Nanobody designs against a haloacid dehalogenase

The target is a haloacid dehalogenase from Coriobacteriales: MQGLQAVIFDMDGVLVDSEAAYRRVHEAFFASQGVAVSPEEFDALAGSSRKVERQLYAQWWERSRGERLDGEEIERREDAFWDAHPICYRDIMNPGVPETLDELRRRGYRLAVASSSPLWHIEKVFDECGIAGFFEAVESGDELHQSKPNPEIYLLTLAKLGLPAEVCCAVEDSDPGLTAARRAGLFAIAKREERFGFTQRDADVIVDGIPGVIDAVLGYGK

The starting nanobody, numbered sequentially: QVQLQESGGGLVQPGGSLRLSCAASGFTFSSANMYWVRQAPEKGLEWVSTIFSDGGATYYKDSVKGRFTVSRDNAKNTLYLQMNSLKPEDAAQYYCARIIGGHPGKYYRGQGTQVTVSS

In silico complex, binder last:
Amino acid sequence: MQGLQAVIFDMDGVLVDSEAAYRRVHEAFFASQGVAVSPEEFDALAGSSRKVERQLYAQWWERSRGERLDGEEIERREDAFWDAHPICYRDIMNPGVPETLDELRRRGYRLAVASSSPLWHIEKVFDECGIAGFFEAVESGDELHQSKPNPEIYLLTLAKLGLPAEVCCAVEDSDPGLTAARRAGLFAIAKREERFGFTQRDADVIVDGIPGVIDAVLGYGK
Amino acid sequence: QVQLQESGGGLVQPGGSLRLSCAASGFTFSSANMYWVRQAPEKGLEWVSTIFSDGGATYYKDSVKGRFTVSRDNAKNTLYLQMNSLKPEDAAQYYCARIIGGHPGKYYRGQGTQVTVSS
Repeated sequence: MQGLQAVIFDMDGVLVDSEAAYRRVHEAFFASQGVAVSPEEFDALAGSSRKVERQLYAQWWERSRGERLDGEEIERREDAFWDAHPICYRDIMNPGVPETLDELRRRGYRLAVASSSPLWHIEKVFDECGIAGFFEAVESGDELHQSKPNPEIYLLTLAKLGLPAEVCCAVEDSDPGLTAARRAGLFAIAKREERFGFTQRDADVIVDGIPGVIDAVLGYGK
Repeated sequence: QVQLQESGGGLVQPGGSLRLSCAASGFTFSSANMYWVRQAPEKGLEWVSTIFSDGGATYYKDSVKGRFTVSRDNAKNTLYLQMNSLKPEDAAQYYCARIIGGHPGKYYRGQGTQVTVSS
């Protein structure tokens, strides 16, 4: 069995803790407005249209404040709150990321990114975090026909690397991401993530943080 | 309601300069971080530059550092991109963008202005 030659990282939840950061701003907004929203209600927004989201906002507002406010106006106030509390991606980079990328590169592993985010956003985040120089290949899912759990993004990344799947691994946190990696034939390393209801069933190995990727990669085939 | 209108594009020779402008309305411009992005025919939409709401911090894609300067005039609700030492690889449709709070799902852009670099 050949050893691994490349490590393909997801970005959100893996390199940067973006979803938790987005949730914190969202929760802080409603708290600042005196509007009680439960964790389950925030979870229920996932996958909702903007129209449905605005309707829920209006319902939550009226429930807590006893006054009606249009959901579009609540959204405008939320946007102003977001501008006052912008995400600093450097501050939400997962612990040990630059050191882990440097150690993997020093050991001769080729590094790539496969992210569902738009390319402009990936590039911006990497510049802010100071990690742009580590990655030989960056694949954005924004222009793809199929999203994770479809393996397309990983297959395109493998094509850019010019490597067979058997010598590559993926680092993911989400269930759709792990499924995409497995369907592409990659060794699937999960960064443990317990906050969002993921099972991580499709992982070949689970690590407790990004520095654990080094040992998972070195231990492959043993 | 967010409206962004770019202008100032055109045809320029390699090594030349252009100054792009973006007129903004429909939001509190002075409170918003603003961005330049571009799209070349064979590439996806690329980030070019970021400027913070108070003008204090600026960031640039490595390939344009030292050649491009982003600036803003909050009194005029206008974002600028001074592009010097233009290269053929800079040819693209340029857009100014509002990315609310830095969240990629809260993205707005204008219709863009074309920059063409040829002899």

All structures and binding outcomes here are computed rather than measured.

Q: Binder Y35 rests against target K124, while binder P104 touches target W120 and H121, and binder Y107 meets that same tryptophan. What is the predicted effect of Y35F/P104N/Y107N on complex formation?

A: It is strongly disfavoured in the model, so the starting nanobody remains the baseline. No reliable binding geometry emerges. Replacing rings with polar amides around target W120 may be costly, but the swaps are not tested separately.

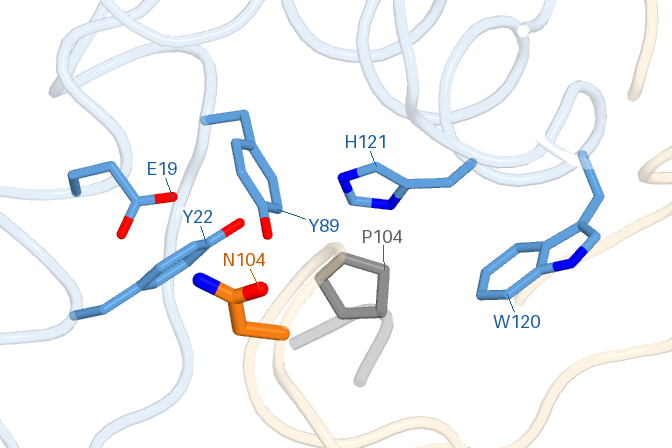
P104N on the earlier pose, with the old side chain gray, the new one orange, and target residues including W120 and H121 blue. Each close-up shows one of several predicted models, with close polar atoms joined by dashes; the discussion ignores those that don't recur across predictions.

Q: Binder T50 grazes target K124, binder I100 lies against target D79 and W82, and binder H103 against target Y22 and W82. Is T50Y/I100R/H103L a stronger or weaker binder than the baseline?

A: A much weaker one, by prediction. The nanobody shifts: its Y50 meets target K124, and its L103 keeps only target Y22. Binder R100 forms salt bridges with target E53 and E75 but approaches the target's positive R50. That repulsion, and a lost backbone hydrogen bond between binder G101 and target I87, may outweigh the gains.

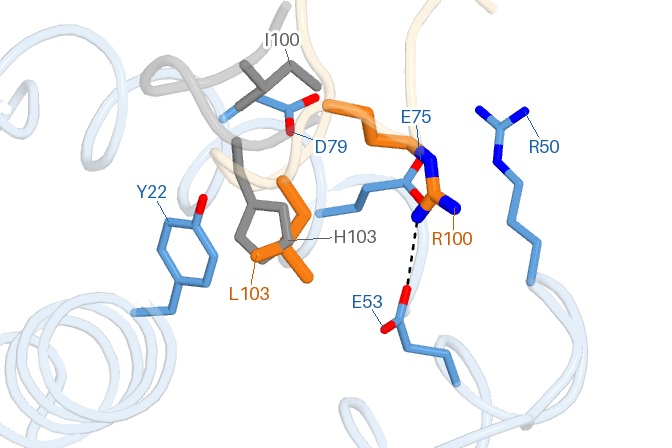
I100R/H103L near target Y22, R50, E53 and E75, with the old binder overlaid on the new pose.

Q: Binder S31 brushes target D83, the backbone of binder G102 hydrogen-bonds to target Y89, and binder P104 touches target W120 and H121. S31L/G102L/P104T would impair recognition. True?

A: True; predicted recognition is severely impaired, and the nanobody cannot be placed with confidence. Its CDR3 loop may depend on glycine and proline for its shape.

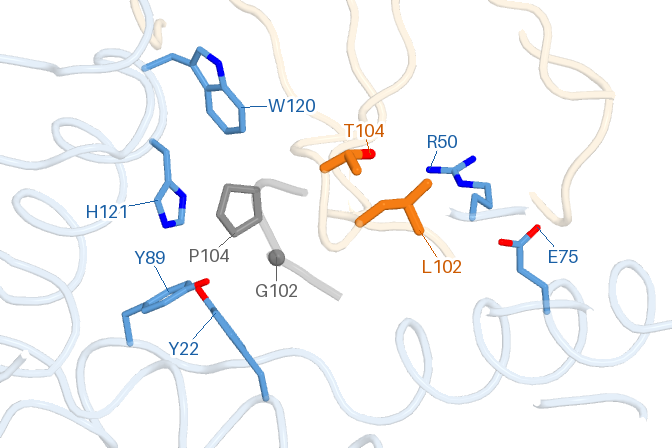
G102L/P104T on the earlier pose, with target Y22, Y89, W120 and H121.

Q: Binder R98 forms a salt bridge with target D83, while binder G102 and Y108 hydrogen-bond to target Y89 and R50, respectively. Is R98Q/G102M/Y108R enhancing, neutral or detrimental for affinity?

A: Strongly detrimental, as computed, with no dependable structure. Possible causes include removing the charge paired with target D83, crowding the loop and bringing arginine near target R50.

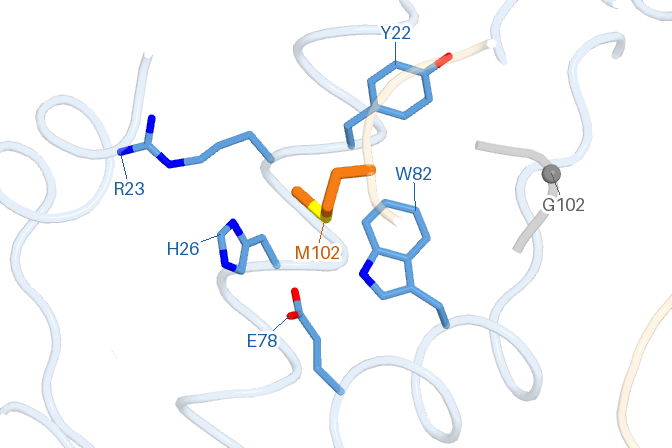
G102M on the earlier pose, with target Y22, E78 and W82.

Q: Binder R98 pairs with target D83, and the backbone of binder G101 hydrogen-bonds to target D83 and I87. How does R98H/G101V affect complex formation?

A: Complex formation is predicted to be heavily disfavoured, and the pose is uncertain. Histidine, shorter and mostly uncharged, probably replaces arginine poorly, while branched valine may restrict the loop.

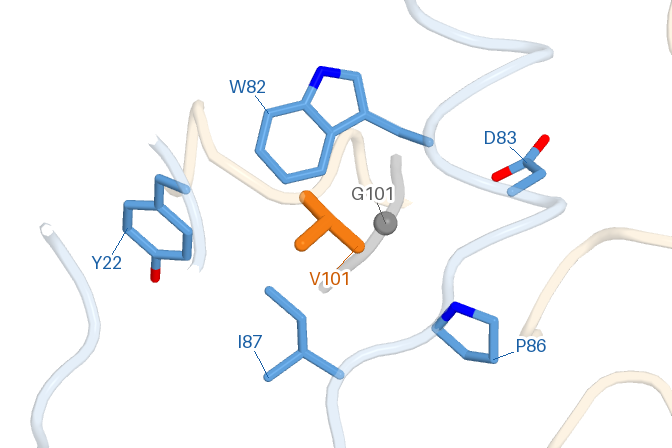
G101V with target W82, D83, P86 and I87.

Q: G101Y changes only that glycine, whose backbone bonds to target D83 and I87. Does it make a stronger or weaker binder than the baseline?

A: A far weaker one in the model. Binder Y101 reaches target Y89, H121 and K124, but the pose moves, the glycine's backbone bonds disappear and binder H103 leaves target Y22 and W82. This lone swap suggests that having no side chain here lets the backbone approach closely.

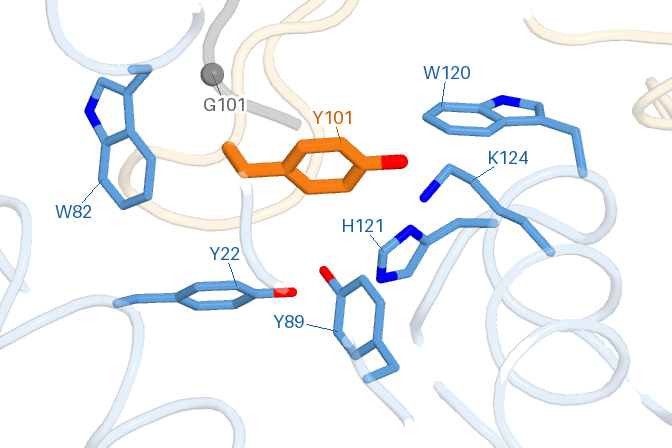
G101Y near target Y89, H121 and K124, with the old binder overlaid on the new pose.

Q: Binder I100 contacts target D79 and W82, next to the bonds from binder G101 to target D83 and I87. Is it true that I100V/G101D would impair recognition?

A: Yes, recognition is expected to suffer greatly, and no convincing complex appears. Losing the glycine is again a plausible cause, perhaps compounded by placing an acid near target D83 and shortening the isoleucine.

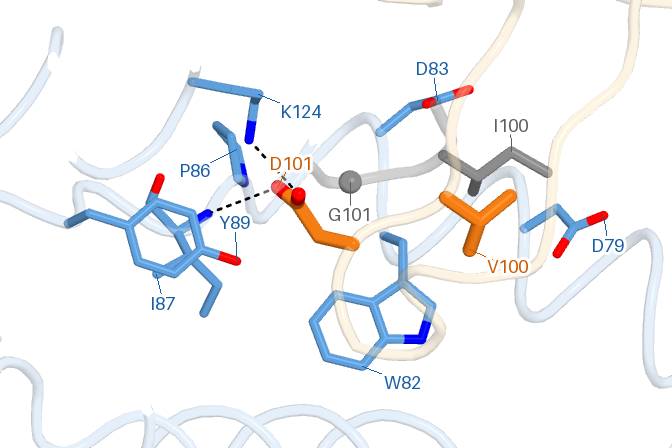
I100V/G101D with target D79, W82, D83 and I87.

Q: Binder G105 skims target R50, while binder K106 pairs with target D79 and leans on target W82. Classify the effect of G105E/K106L on affinity: enhancing, neutral or detrimental?

A: Highly detrimental, by prediction, with no trustworthy pose. Removing a positive charge and adding a negative one probably suits this acidic target helix badly.

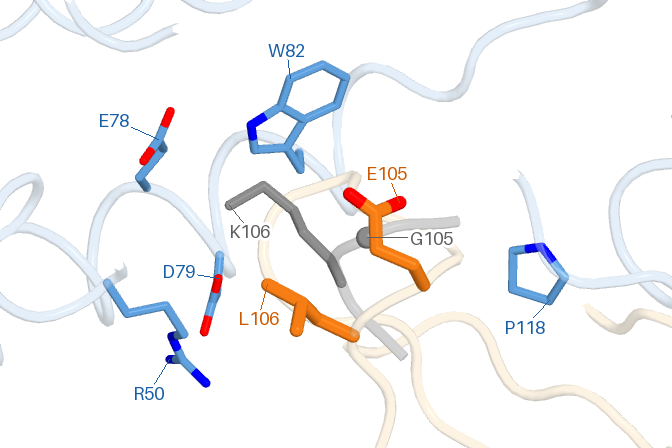
G105E/K106L with target R50, E78, D79 and W82.

Q: Binder H103, in CDR3, sits against the rings of target Y22 and W82. What does H103V do to complex formation?

A: Complex formation is predicted to be favoured, and this design becomes the baseline. Binder V103 contacts target Y22 and I87, where a compact nonpolar group may fit more comfortably. Binder G102 gains a backbone hydrogen bond to target K124, and binder P104 reaches target P118. In exchange, binder framework residues L45 and W47 lose backbone bonds, and binder K106 leaves target W82 and nears the target's like-charged R50.

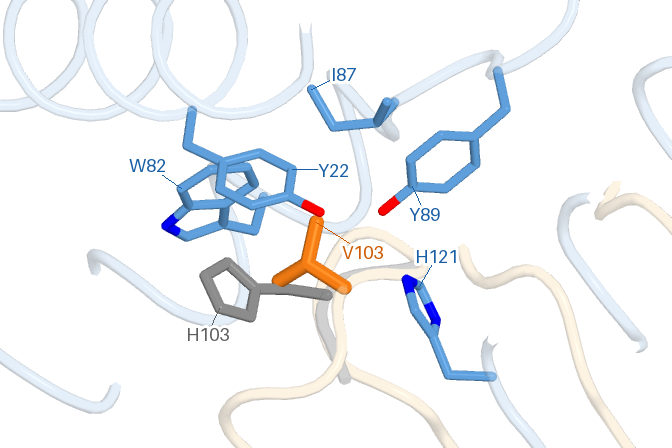
H103V with target Y22, W82 and I87.

Q: Binder Y35 rests on target K124, which binder T50 only grazes. Which describes Y35F/T50H: stronger than the baseline, or weaker?

A: Much weaker, as modelled. Both new residues scarcely reach target K124. Binder G101 bonds to target D83 instead of I87, and binder V103 gains target W82, but binder G102 loses its bond to target K124 and binder K65 its salt bridge with target D127. A looser hold on that helix may explain the decline.

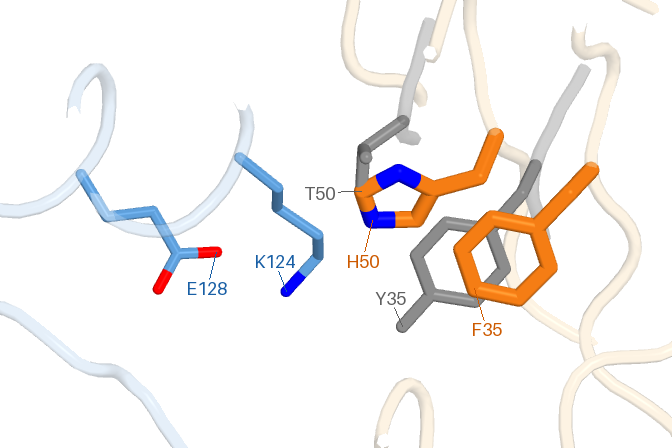
Y35F/T50H with target K124 and E128.

Q: Binder N33 lightly touches target P86, binder I99 lies on target W120, and binder V103 meets target Y22 and I87. N33S/I99L/V103H would impair recognition. True?

A: True; computed recognition falls sharply, leaving no well-defined pose. Restoring histidine undoes the earlier gain, and leucine's different branching may fit target W120 less well.

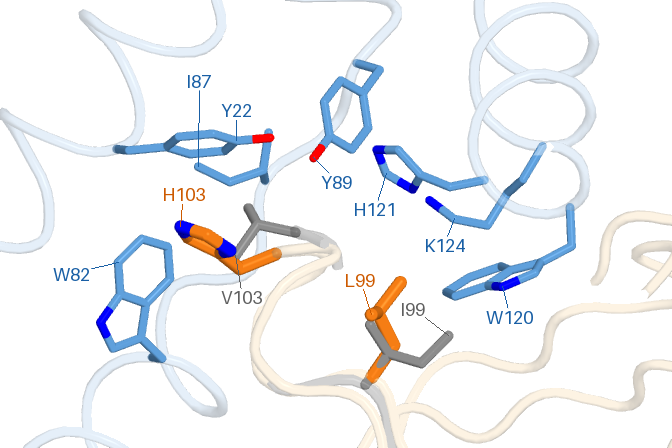
I99L/V103H with target Y22, W82, I87 and W120.

Q: Binder N33 in CDR1 brushes target P86, while binder F52 in CDR2 and Y107 in CDR3 have no lasting target contact in the baseline. Is N33W/F52R/Y107F enhancing, neutral or detrimental for affinity?

A: Enhancing, by prediction, and all three swaps join the baseline. Binder W33 lies against target K124 and D127, binder R52 forms a salt bridge with that aspartate, and binder F107 meets target W120. As the pose shifts, binder Y35 moves from target K124 to W120 and binder Y59 engages target E123 and D127, while some framework packing is lost. Added aromatic surface and charge pairing probably help, though no single swap can be credited.

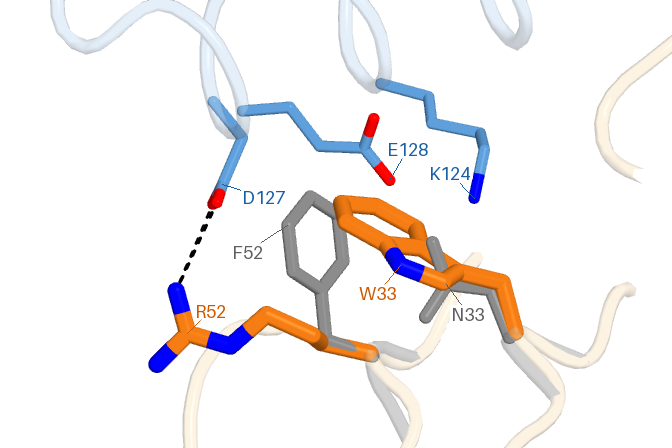
N33W/F52R near target K124, D127 and E128, with the old binder overlaid on the new pose.

Q: Binder Y35 now rests on target W120, and binder G105 skims target R50. What outcome does Y35V/G105L have for complex formation?

A: It is predicted to be strongly disfavoured. Neither new residue holds a target contact, and binder W47 loses its packing against target E123. Valine is probably too short to replace the ring.

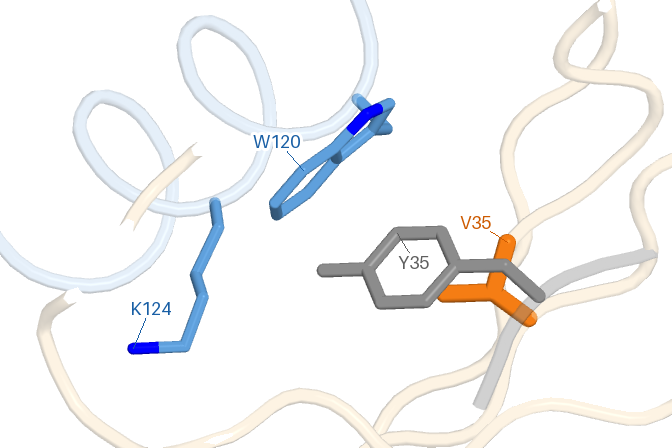
Y35V with target W120 and K124.

Q: Binder W33 contacts target K124 and D127, binder I100 touches target D79 and W82, and binder G101 bonds to the backbone of target I87. Is W33S/I100K/G101R stronger or weaker than the baseline?

A: Far weaker in the prediction, which yields no reliable arrangement. Replacing the glycine could suffice, although removing the tryptophan and isoleucine packing may contribute.

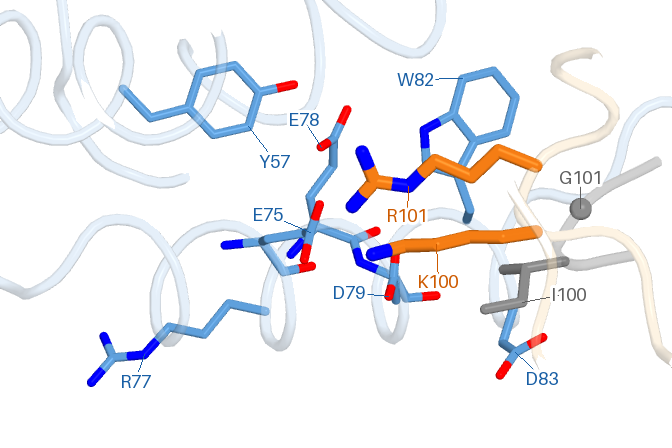
I100K/G101R on the earlier pose, with target E75, D79, W82 and D83.

Q: Binder V103 now touches target Y22 and W82, while binder Y108 has no persistent partner. Is it true that V103N/Y108Q would impair recognition?

A: Not true; recognition is predicted to improve, and both swaps are kept. Binder N103 rests on target W82, binder P104 gains target Y22, and binder Q108 makes no steady contact. These small changes do not clearly explain the gain.

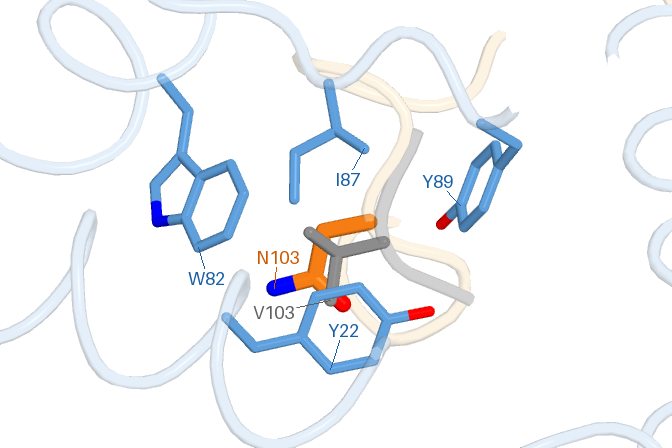
V103N with target Y22, W82, I87 and Y89.

The best design overall carries N33W/F52R/H103N/Y107F/Y108Q and is predicted to bind far better than the start: QVQLQESGGGLVQPGGSLRLSCAASGFTFSSAWMYWVRQAPEKGLEWVSTIRSDGGATYYKDSVKGRFTVSRDNAKNTLYLQMNSLKPEDAAQYYCARIIGGNPGKFQRGQGTQVTVSS

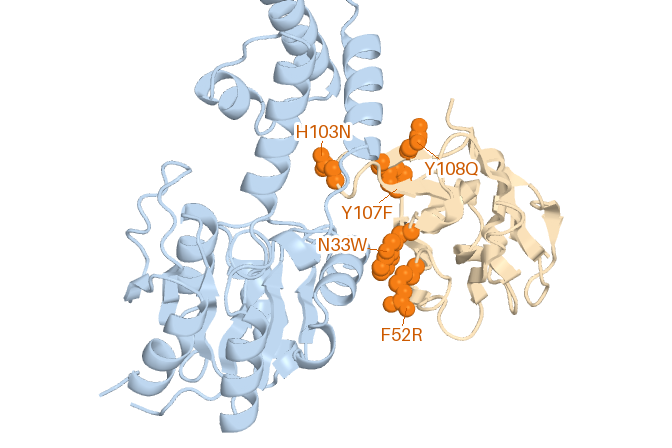
The final complex, with the target pale blue, the binder pale orange and side chains differing from the start as orange spheres.

The predictions favour aromatic and nonpolar side chains around target W120, supplied by binder Y35, W47, I99, P104 and F107. Further along that helix, they favour binder W33 against target K124 and D127, with binder R52 and Y59 bonding to the aspartate. Positive residues match other acids: binder R98 with target D83, binder K106 with target E78 and D79, and binder K61 with target E143.

In CDR3, they favour nonpolar I100, glycines at 101 and 102 for backbone bonds to target I87 and Y89, and a compact valine or asparagine at binder position 103. They disfavour adding a side chain at binder position 101. Designs that replace binder Y35, G102 or P104, put a positive charge at position 100, or remove the charge of binder R98 or K106 also fare poorly, though that evidence comes only from combined swaps.